# Designing a minibinder for an archaeal thioredoxin family protein

This site asks a binder to cover a surface where lysine and arginine side chains lie among glutamates, a histidine and small hydrophobic groups. Burying a charged group costs it water, so each contact must repay that cost. The target is a thioredoxin family protein from Candidatus Lokiarchaeota archaeon, and the binder is a helical protein of 92 residues.

Target sequence: MVLILIKDDPENICAKCCKTIQVIDRMMEEIAEFKDKVEIIYKDTSSKENNGKYRNLERPVVIINDGVFSEGHVPIIKKLSRELFTILKKS

Starting binder: NSAEKEIDKFFEQFENIEDLEDLVDHMEQYGISEKEAEKYLDDDEGFLEKHASALAQLMQEQFGLPPTRRNKRLFARKYLRAVRRLRRLRRQ

The predicted pose of the binder on its target:
């Protein structure tokens, strides 16, 4: 499964986007079950995702496969990891 | 009133017991346990004074907001209401 984070550009990255990267990285380090099953993809403001389907959403935008998990705030990691486990259980 | 909107938007994601327990677990990362918050359910100023540093860190990290007393109070009041709501739902 794929988790996409749409974030600000590196030269103008906001505190919420920075913290979201840190939180996702820590989740991937702490939960070994995700290592080979969850692919993390970072996108910025130049991406077709940011300029297309998700253009009206507030960054950071966290997308799991084709569904928006959260927008405009740092995700709550217990909620995010639970959603990822639910998807893994169904596959 | 941009800060209030940011904080309100954050609290919209916590509707049921599971969500509210996730919120409480999140606050424990800043050193604020549920048990600690329960001491201040009727005393948001006391909560603000006791946990000023944790609330300041949360304002900057979670919201990207200046850690003014006003911003910290807005969050503290909403959080204590959420803890009160969690306790009420558990009794049902």
């Amino acid at each position: 499964m794929v988790l996409i984070l749409i974030k600000d550009d590196p030269e103008n990255i906001c505190a919420k986007c920075c913290k979201t990267i840190q939180v996702i990285d820590r989740m991937m380090e702490e939960i070994a079950e995700f290592k080979d099953k969850v692919e993390i993809i970072y996108k910025d403001t130049s991406s077709k995702e940011n300029n297309g389907k998700y253009r009206n959403l507030e960054r950071p935008v966290v997308i799991i496969n084709d569904g928006v998990f959260s927008e405009g705030h740092v995700p709550i990691i217990k909620k995010l990891s639970r959603e990822l486990f639910t998807i893994l259980k169904k596959s | 009133n941009s800060a209030e909107k940011e904080i309100d938007k954050f609290f919209e994601q916590f509707e049921n017991i599971e969500d509210l327990e996730d919120l409480v677990d999140h606050m424990e990362q800043y050193g604020i346990s549920e048990k600690e918050a329960e001491k201040y359910l009727d005393d948001d100023e006391g909560f603000l004074e006791k946990h000023a540093s944790a609330l300041a860190q949360l304002m900057q990290e979670q919201f990207g907001l200046p850690p003014t007393r006003r911003n910290k109070r807005l969050f503290a009041r909403k959080y204590l209401r959420a803890v009160r709501r969690l306790r009420r739902l558990r009794r049902q």

All structures and binding effects here are computed, not measured, and may be mistaken. Each trial is compared with the parent, the best design up to that point.

## Trial 1: Q13E

Q13E, in binder helix 1, is predicted to strengthen binding. Gln13 only grazes the target's His73, Ile76 and Lys79. Glu13 lies against His73 and hydrogen-bonds to it, while its backbone bonds to Lys79. Elsewhere, binder Phe10 reaches His73 and Asp19 engages Lys79 and Arg82, though Glu18 loosens from Arg82. A carboxylate plausibly makes a better partner for the histidine than an amide does. Q13E is carried forward.

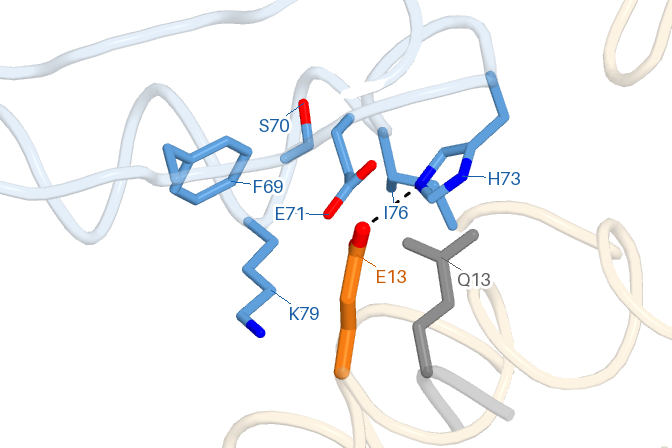
Q13E beside target His73, Ile76 and Lys79, with the old side chain in gray, the new one in orange and target residues in blue. Here and below, any dashes link polar atoms that lie close in one sampled model; the text goes by what most predictions agree on, which may be fewer bonds.

## Trial 2: F63T

F63T, in helix 4, is predicted to leave binding about the same. Phe63 rests against target His73, whereas threonine merely brushes Lys16. The ring contact appears dispensable, perhaps because binder Phe10 and Glu13 also meet His73. The parent keeps Phe63.

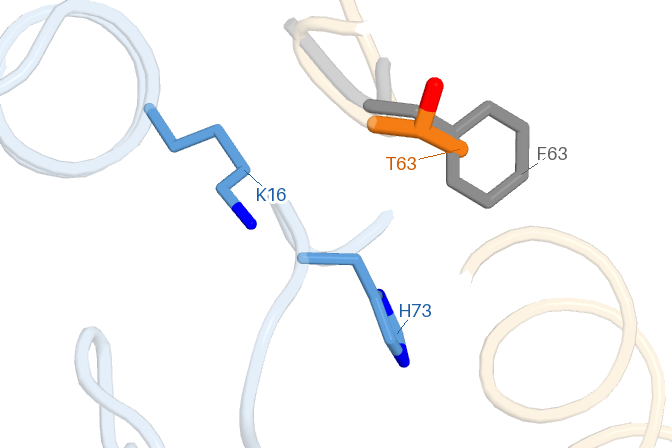
F63T with target Lys16 and His73.

## Trial 3: F63P

At the same position, F63P is computed to be strongly unfavorable. The variant cannot be placed reliably on the target. Threonine gives up the contact with target His73 at no evident cost, so the likelier problem is proline itself, which lacks a backbone NH and may distort this part of helix 4. The replacement is dropped.

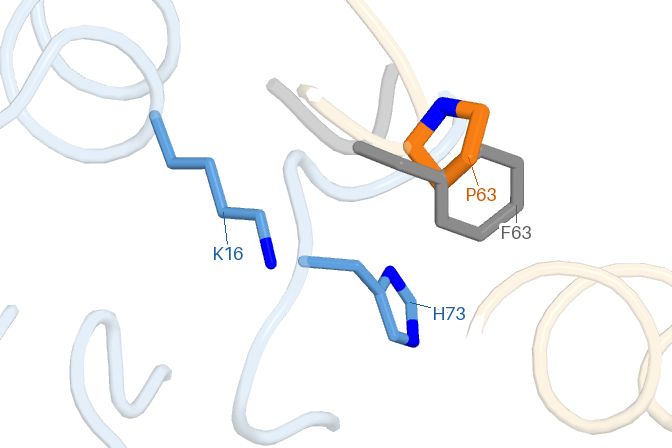
F63P near target Lys16 and His73.

## Trial 4: Q62Y

The helix 4 replacement Q62Y is predicted to weaken binding. Gln62 hydrogen-bonds to the backbone of target Val74 through both its side chain and its main chain. Tyrosine leans on Lys19 and Val74 but makes neither bond. Binder Phe63 also loses His73, although Glu18 regains Arg82. The bulky ring may keep the two backbones apart. Gln62 stays.

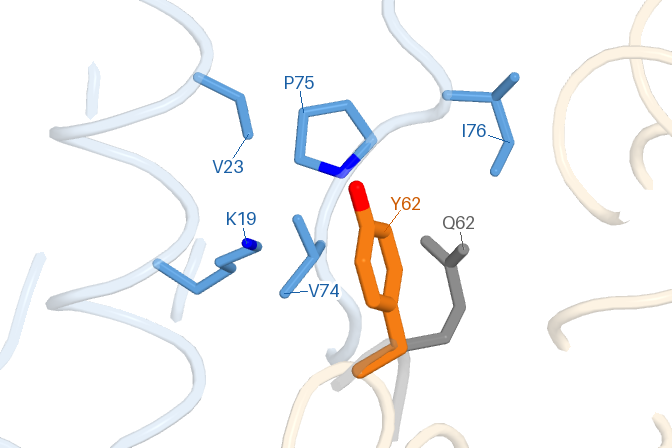
Q62Y with target Lys19, Val74 and Ile76.

## Trial 5: E36N

Predicted binding is essentially unchanged by E36N. Neither glutamate nor asparagine at this helix 3 position keeps any contact with the target, so removing the charge probably has little bearing on the interface. The parent is retained.

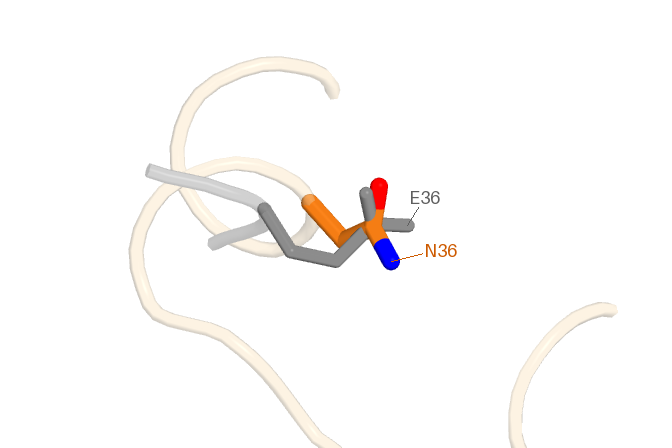
E36N, with no target residue near enough to be drawn.

## Trial 6: E6D, E18D, Q62M and F63P

Together, E6D, E18D, Q62M and F63P are predicted to impair binding severely. No dependable model of the complex emerges. In the parent, Glu6 pairs with target Lys16, Glu18 skims Arg82, Gln62 bonds to Val74 and Phe63 meets His73. F63P is very damaging alone and could account for the result, leaving the other replacements unjudged. None is kept.

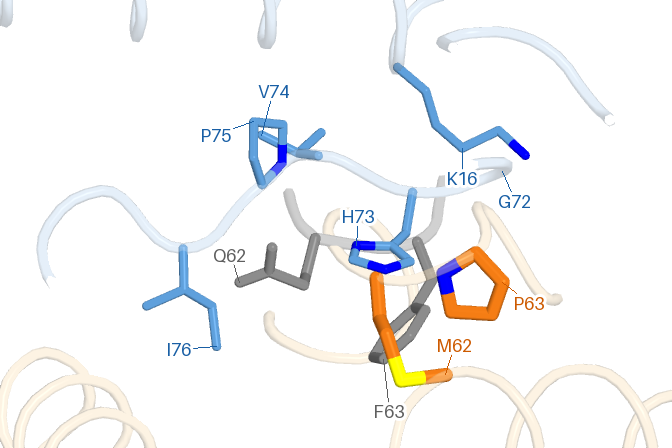
Q62M and F63P near target Lys16, His73 and Val74.

## Trial 7: D19V, G46E, Q62Y and R69S

The combination of D19V, G46E, Q62Y and R69S is computed to be highly unfavorable. Its position on the target is uncertain. Valine cannot reproduce the salt bridges from binder Asp19, in helix 2, to target Lys79 and Arg82, and Q62Y already carries a penalty alone. Binder Gly46 and Arg69 have no lasting target contacts, though replacing them could affect the fold. The blame cannot be apportioned, and the parent stands.

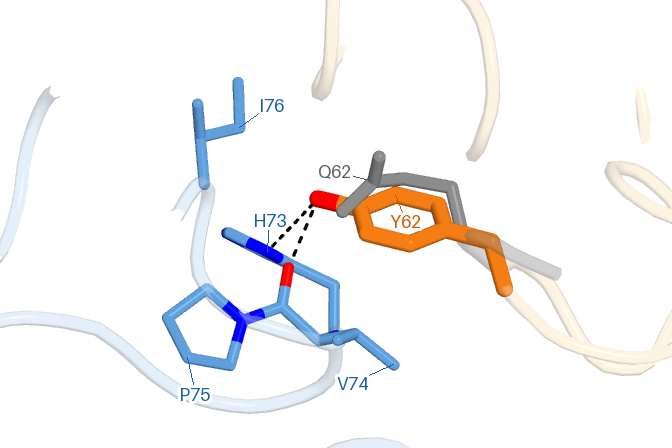
Q62Y beside target His73, Val74, Pro75 and Ile76.

## Trial 8: Q62S

Q62S is predicted to improve binding. Serine preserves the main-chain hydrogen bond to target Val74 and gives up the side-chain one, while binder Glu13 loses its backbone bond to Lys79. These losses do not explain a gain. Taken with Q62Y, however, the result suggests that the main-chain bond is what counts and that a small side chain accommodates it more easily. Ser62 joins the parent.

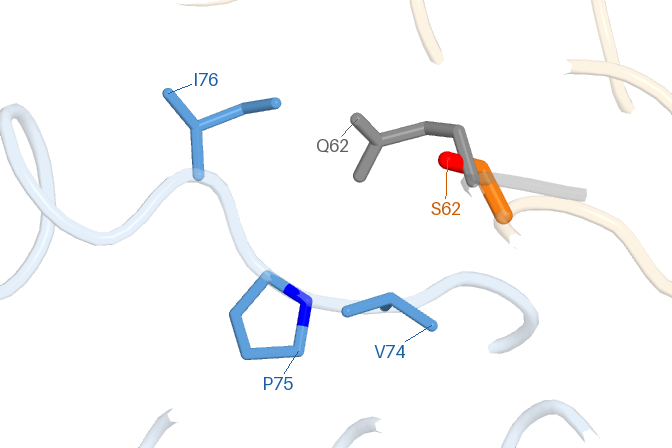
Q62S with target Val74, Pro75 and Ile76.

## Trial 9: E13Q

Restoring glutamine with E13Q is predicted to weaken binding sharply. The parent's Glu13 hydrogen-bonds to target His73, and the variant has no trustworthy binding pose. Since the side chains are nearly the same size, the comparison points to the negative charge, or to the carboxylate's strength as a hydrogen-bond acceptor. Glu13 remains.

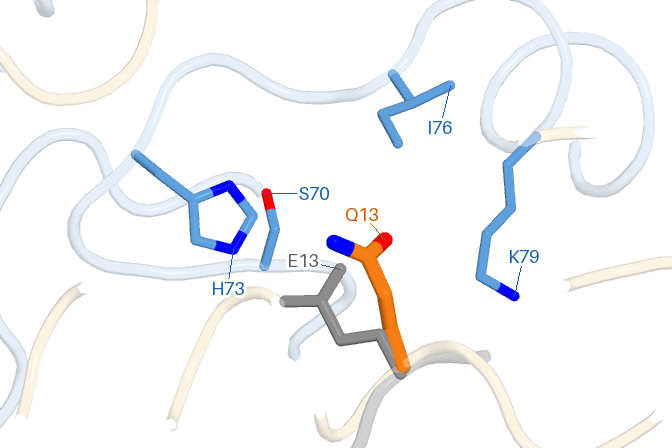
E13Q near target Ser70, His73, Ile76 and Lys79.

## Trial 10: E61F

E61F, in helix 4, is computed to be unfavorable. In this parent, Glu61 only lightly touches target Lys16, Lys19 and Val74. Phenylalanine settles against Ala15 instead. Even a loosely held acid may offer the nearby lysines an attraction that this hydrophobic contact cannot replace. The variant is set aside.

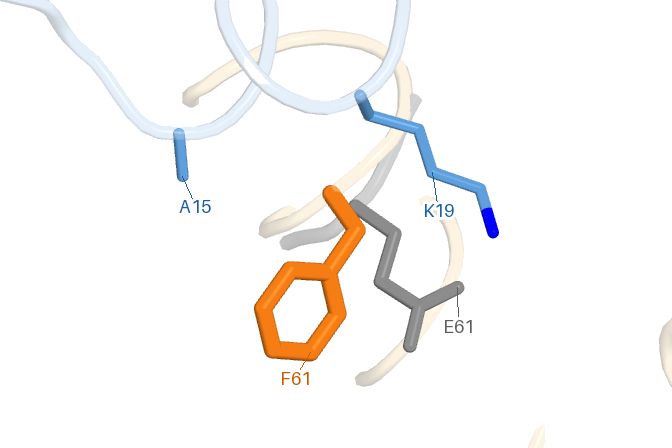
E61F with target Ala15 and Lys19.

## Trial 11: D22N, H26Y, E61D and F63W

Combining D22N, H26Y, E61D and F63W is predicted to impair binding greatly. The modelled placement becomes unreliable. In the parent's helix 2, Asp22 lies against target Lys78 and Lys79 and forms a salt bridge with Arg82, while His26 covers Ile76. In helix 4, Glu61 sits loosely near the lysines, and Phe63 touches His73 and bonds through its backbone to Lys16. Lost charge, larger rings or a shorter acid could each contribute. All four are discarded.

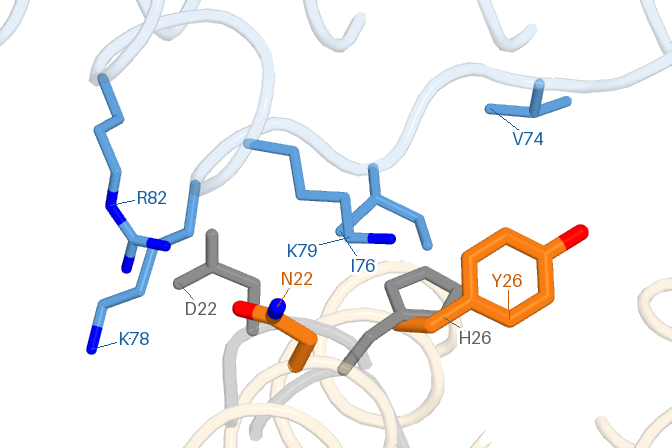
D22N and H26Y near target Ile76, Lys78, Lys79 and Arg82.

## Trial 12: D22R

On its own, D22R is computed to be very unfavorable. The replacement puts a long, positive side chain where Asp22 faces target Lys78, Lys79 and Arg82, and no credible pose is found. Repulsion, together with the loss of the Arg82 salt bridge, is the likely cause. The parent keeps its aspartate.

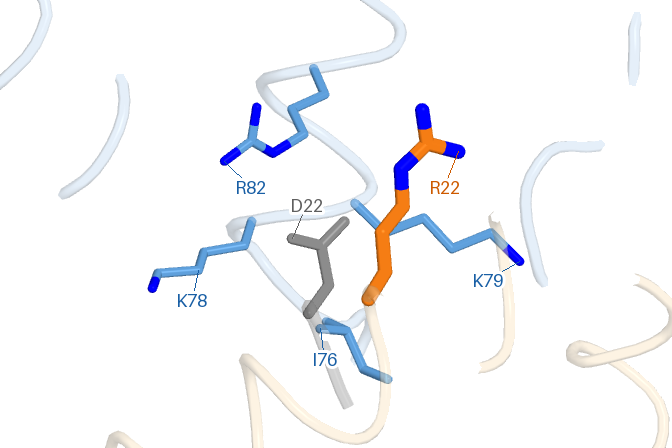
D22R facing target Lys78, Lys79 and Arg82.

## Trial 13: E6I

In helix 1, E6I is predicted to strengthen binding. Glu6 forms a salt bridge with target Lys16 but also sits close to the like-charged Glu58. Isoleucine gives up the bridge and rests against Glu58. Binder Glu13, meanwhile, fits against His73 and recovers its backbone bond to Lys79. Relief from repulsion seems to outweigh the lost ion pair. E6I is carried forward.

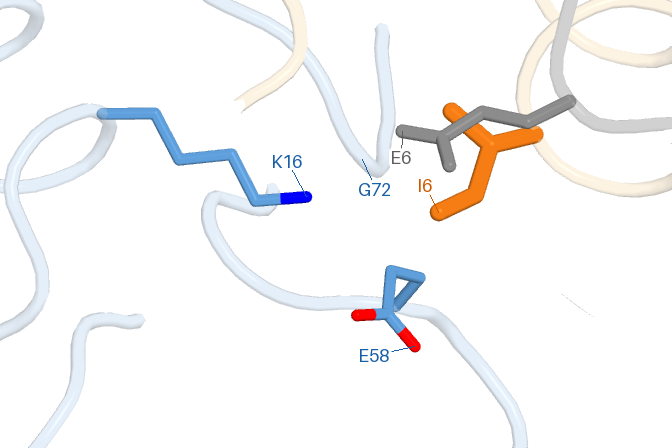
E6I with target Lys16, Glu58 and Gly72.

## Trial 14: E13Q

Applied to the parent that now carries Ile6, E13Q is predicted to weaken binding. Glu13 contacts target Ser70 and His73, with a hydrogen bond to His73 and a backbone bond to Lys79. Gln13 simply lies against Lys79. Binder Lys9 reaches Glu71, and Asp19 trades close contact with Lys79 for a salt bridge, while Phe14 loses that lysine. The penalty is milder than in trial 9 but again suggests that the carboxylate anchors helix 1 at His73. Glu13 is retained.

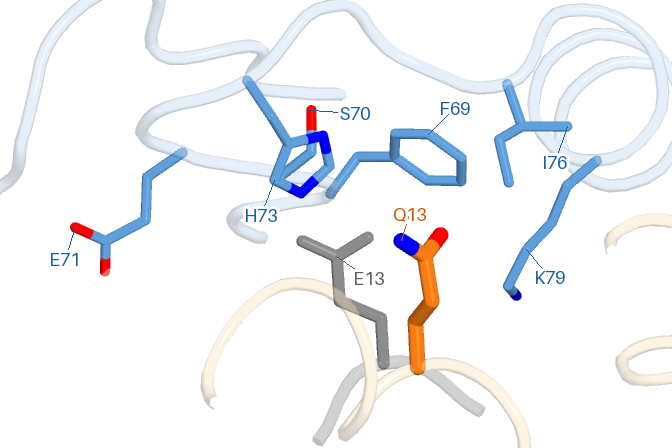
E13Q beside target Ser70, Glu71, His73 and Lys79.

## Trial 15: F14L, E18Y, D25E and Q57E

As a group, F14L, E18Y, D25E and Q57E are predicted to improve binding. In the loop after helix 1, Phe14 contacts target Ile76 and Lys79, whereas leucine only grazes Ile76. In helix 2, Tyr18 meets Arg82 more lightly than glutamate does, and Glu25 keeps the salt bridge to Lys78 while also lying against that side chain. Position 57, in helix 4, has no sustained target contact either way.

Elsewhere, binder Lys9, Leu23 and Glu61 gain contacts with Glu71, Ile76 and Lys19, respectively, and Ile6 leaves Glu58. The longer reach of Glu25 or a general reseating could help, but no replacement can be credited individually. All four enter the parent.

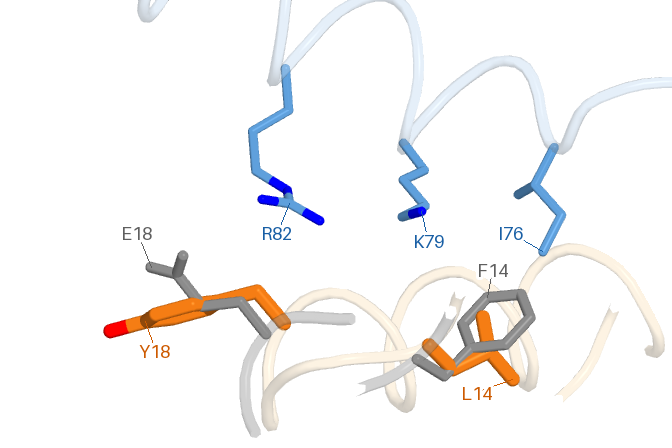
F14L and E18Y with target Ile76, Lys79 and Arg82.

## Trial 16: F10L

A large penalty is computed for F10L, which is strongly unfavorable to predicted binding. Phe10, in helix 1, lies across target His73 and Ile76, and the leucine variant cannot be positioned with confidence. Leucine is still hydrophobic, so the ring's broad, flat surface is probably what is missed. Phe10 stays.

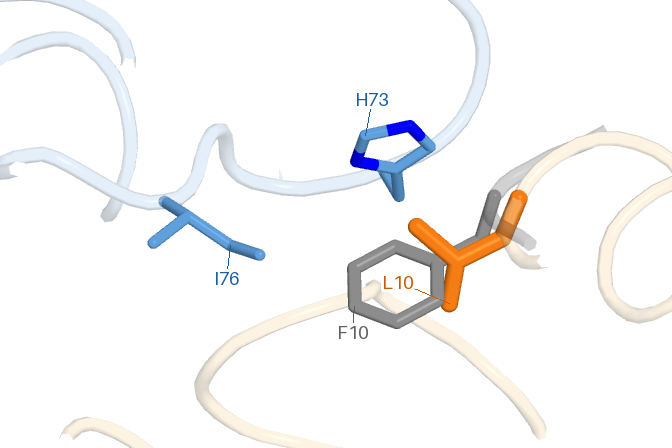
F10L laid onto the parent's pose, with target His73 and Ile76.

## Trial 17: E13I, N16S, D22L and E61T

E13I, N16S, D22L and E61T together are predicted to weaken binding substantially. Ile13 touches target Phe69 and Lys79 and keeps the backbone bond to Lys79, but loses glutamate's hydrogen bonds to His73 and the Glu71 backbone. Leu22 still contacts Lys78 and Lys79 without the Arg82 salt bridge, and Thr61 loses the bridge to Lys19. Binder loop position 16 skims Arg82 before and after. Removing these acids is a plausible cause, though their separate shares are unknown. The parent is unchanged.

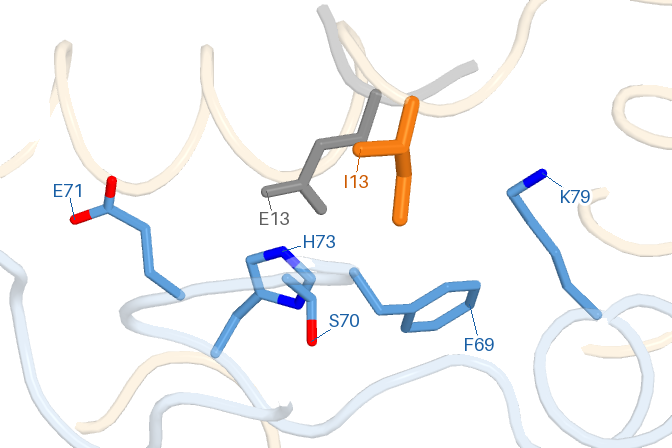
E13I with target Phe69, Glu71, His73 and Lys79.

## Trial 18: E61L

E61L is predicted to impair binding severely. In this parent, Glu61 lies along target Lys19 and forms a salt bridge with it. Leucine contacts Ala15 and Lys16 instead. As with phenylalanine, nonpolar contact appears to be a poor substitute for an acid beside these lysines. Glu61 is kept.

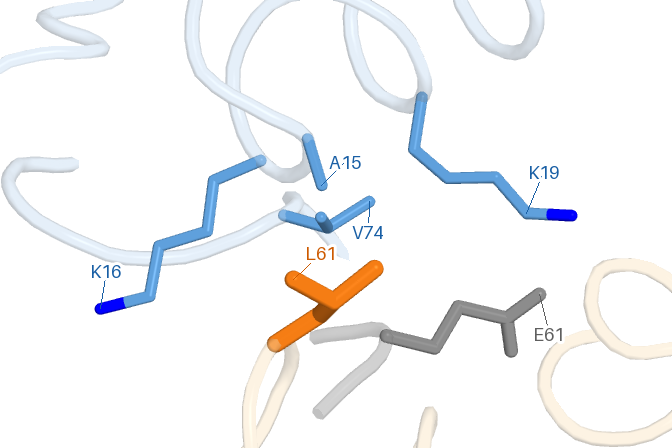
E61L near target Ala15, Lys16, Lys19 and Val74.

## What this target wants from a binder

The best design comes from trial 15 and carries E6I, Q13E, F14L, E18Y, D25E, Q57E and Q62S. It is predicted to bind far more strongly than the starting design, and its interface is modelled with confidence.

Final binder: NSAEKIIDKFFEELENIYDLEDLVEHMEQYGISEKEAEKYLDDDEGFLEKHASALAELMQESFGLPPTRRNKRLFARKYLRAVRRLRRLRRQ

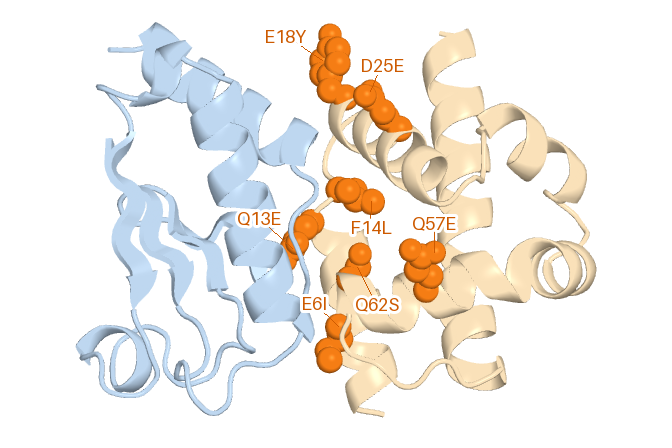
The final complex, with the target in pale blue, the binder in pale orange and side chains that differ from the start as orange spheres.

At the center of the site, the predictions favor an aromatic ring at binder position 10, covering target His73 and Ile76, and a glutamate at position 13, hydrogen-bonded to His73. Binder Leu23 and His26 add cover over Ile76, and Lys9 pairs with target Glu71, although none of these is tested alone.

Against the target's basic patches, the predictions favor acids. Binder Asp19, Asp22 and Glu25 meet Lys78, Lys79 and Arg82, while Glu61 pairs with Lys19. Single replacements support this at positions 22 and 61. Position 6, close to target Glu58, does better with uncharged isoleucine. At position 62, a small serine that preserves the main-chain bond to target Val74 is preferred, while position 63 accepts phenylalanine or threonine.

The predictions argue against leucine at binder position 10, glutamine at 13, a positive charge at 22, hydrophobic side chains at 61, a bulky ring at 62 and proline at 63.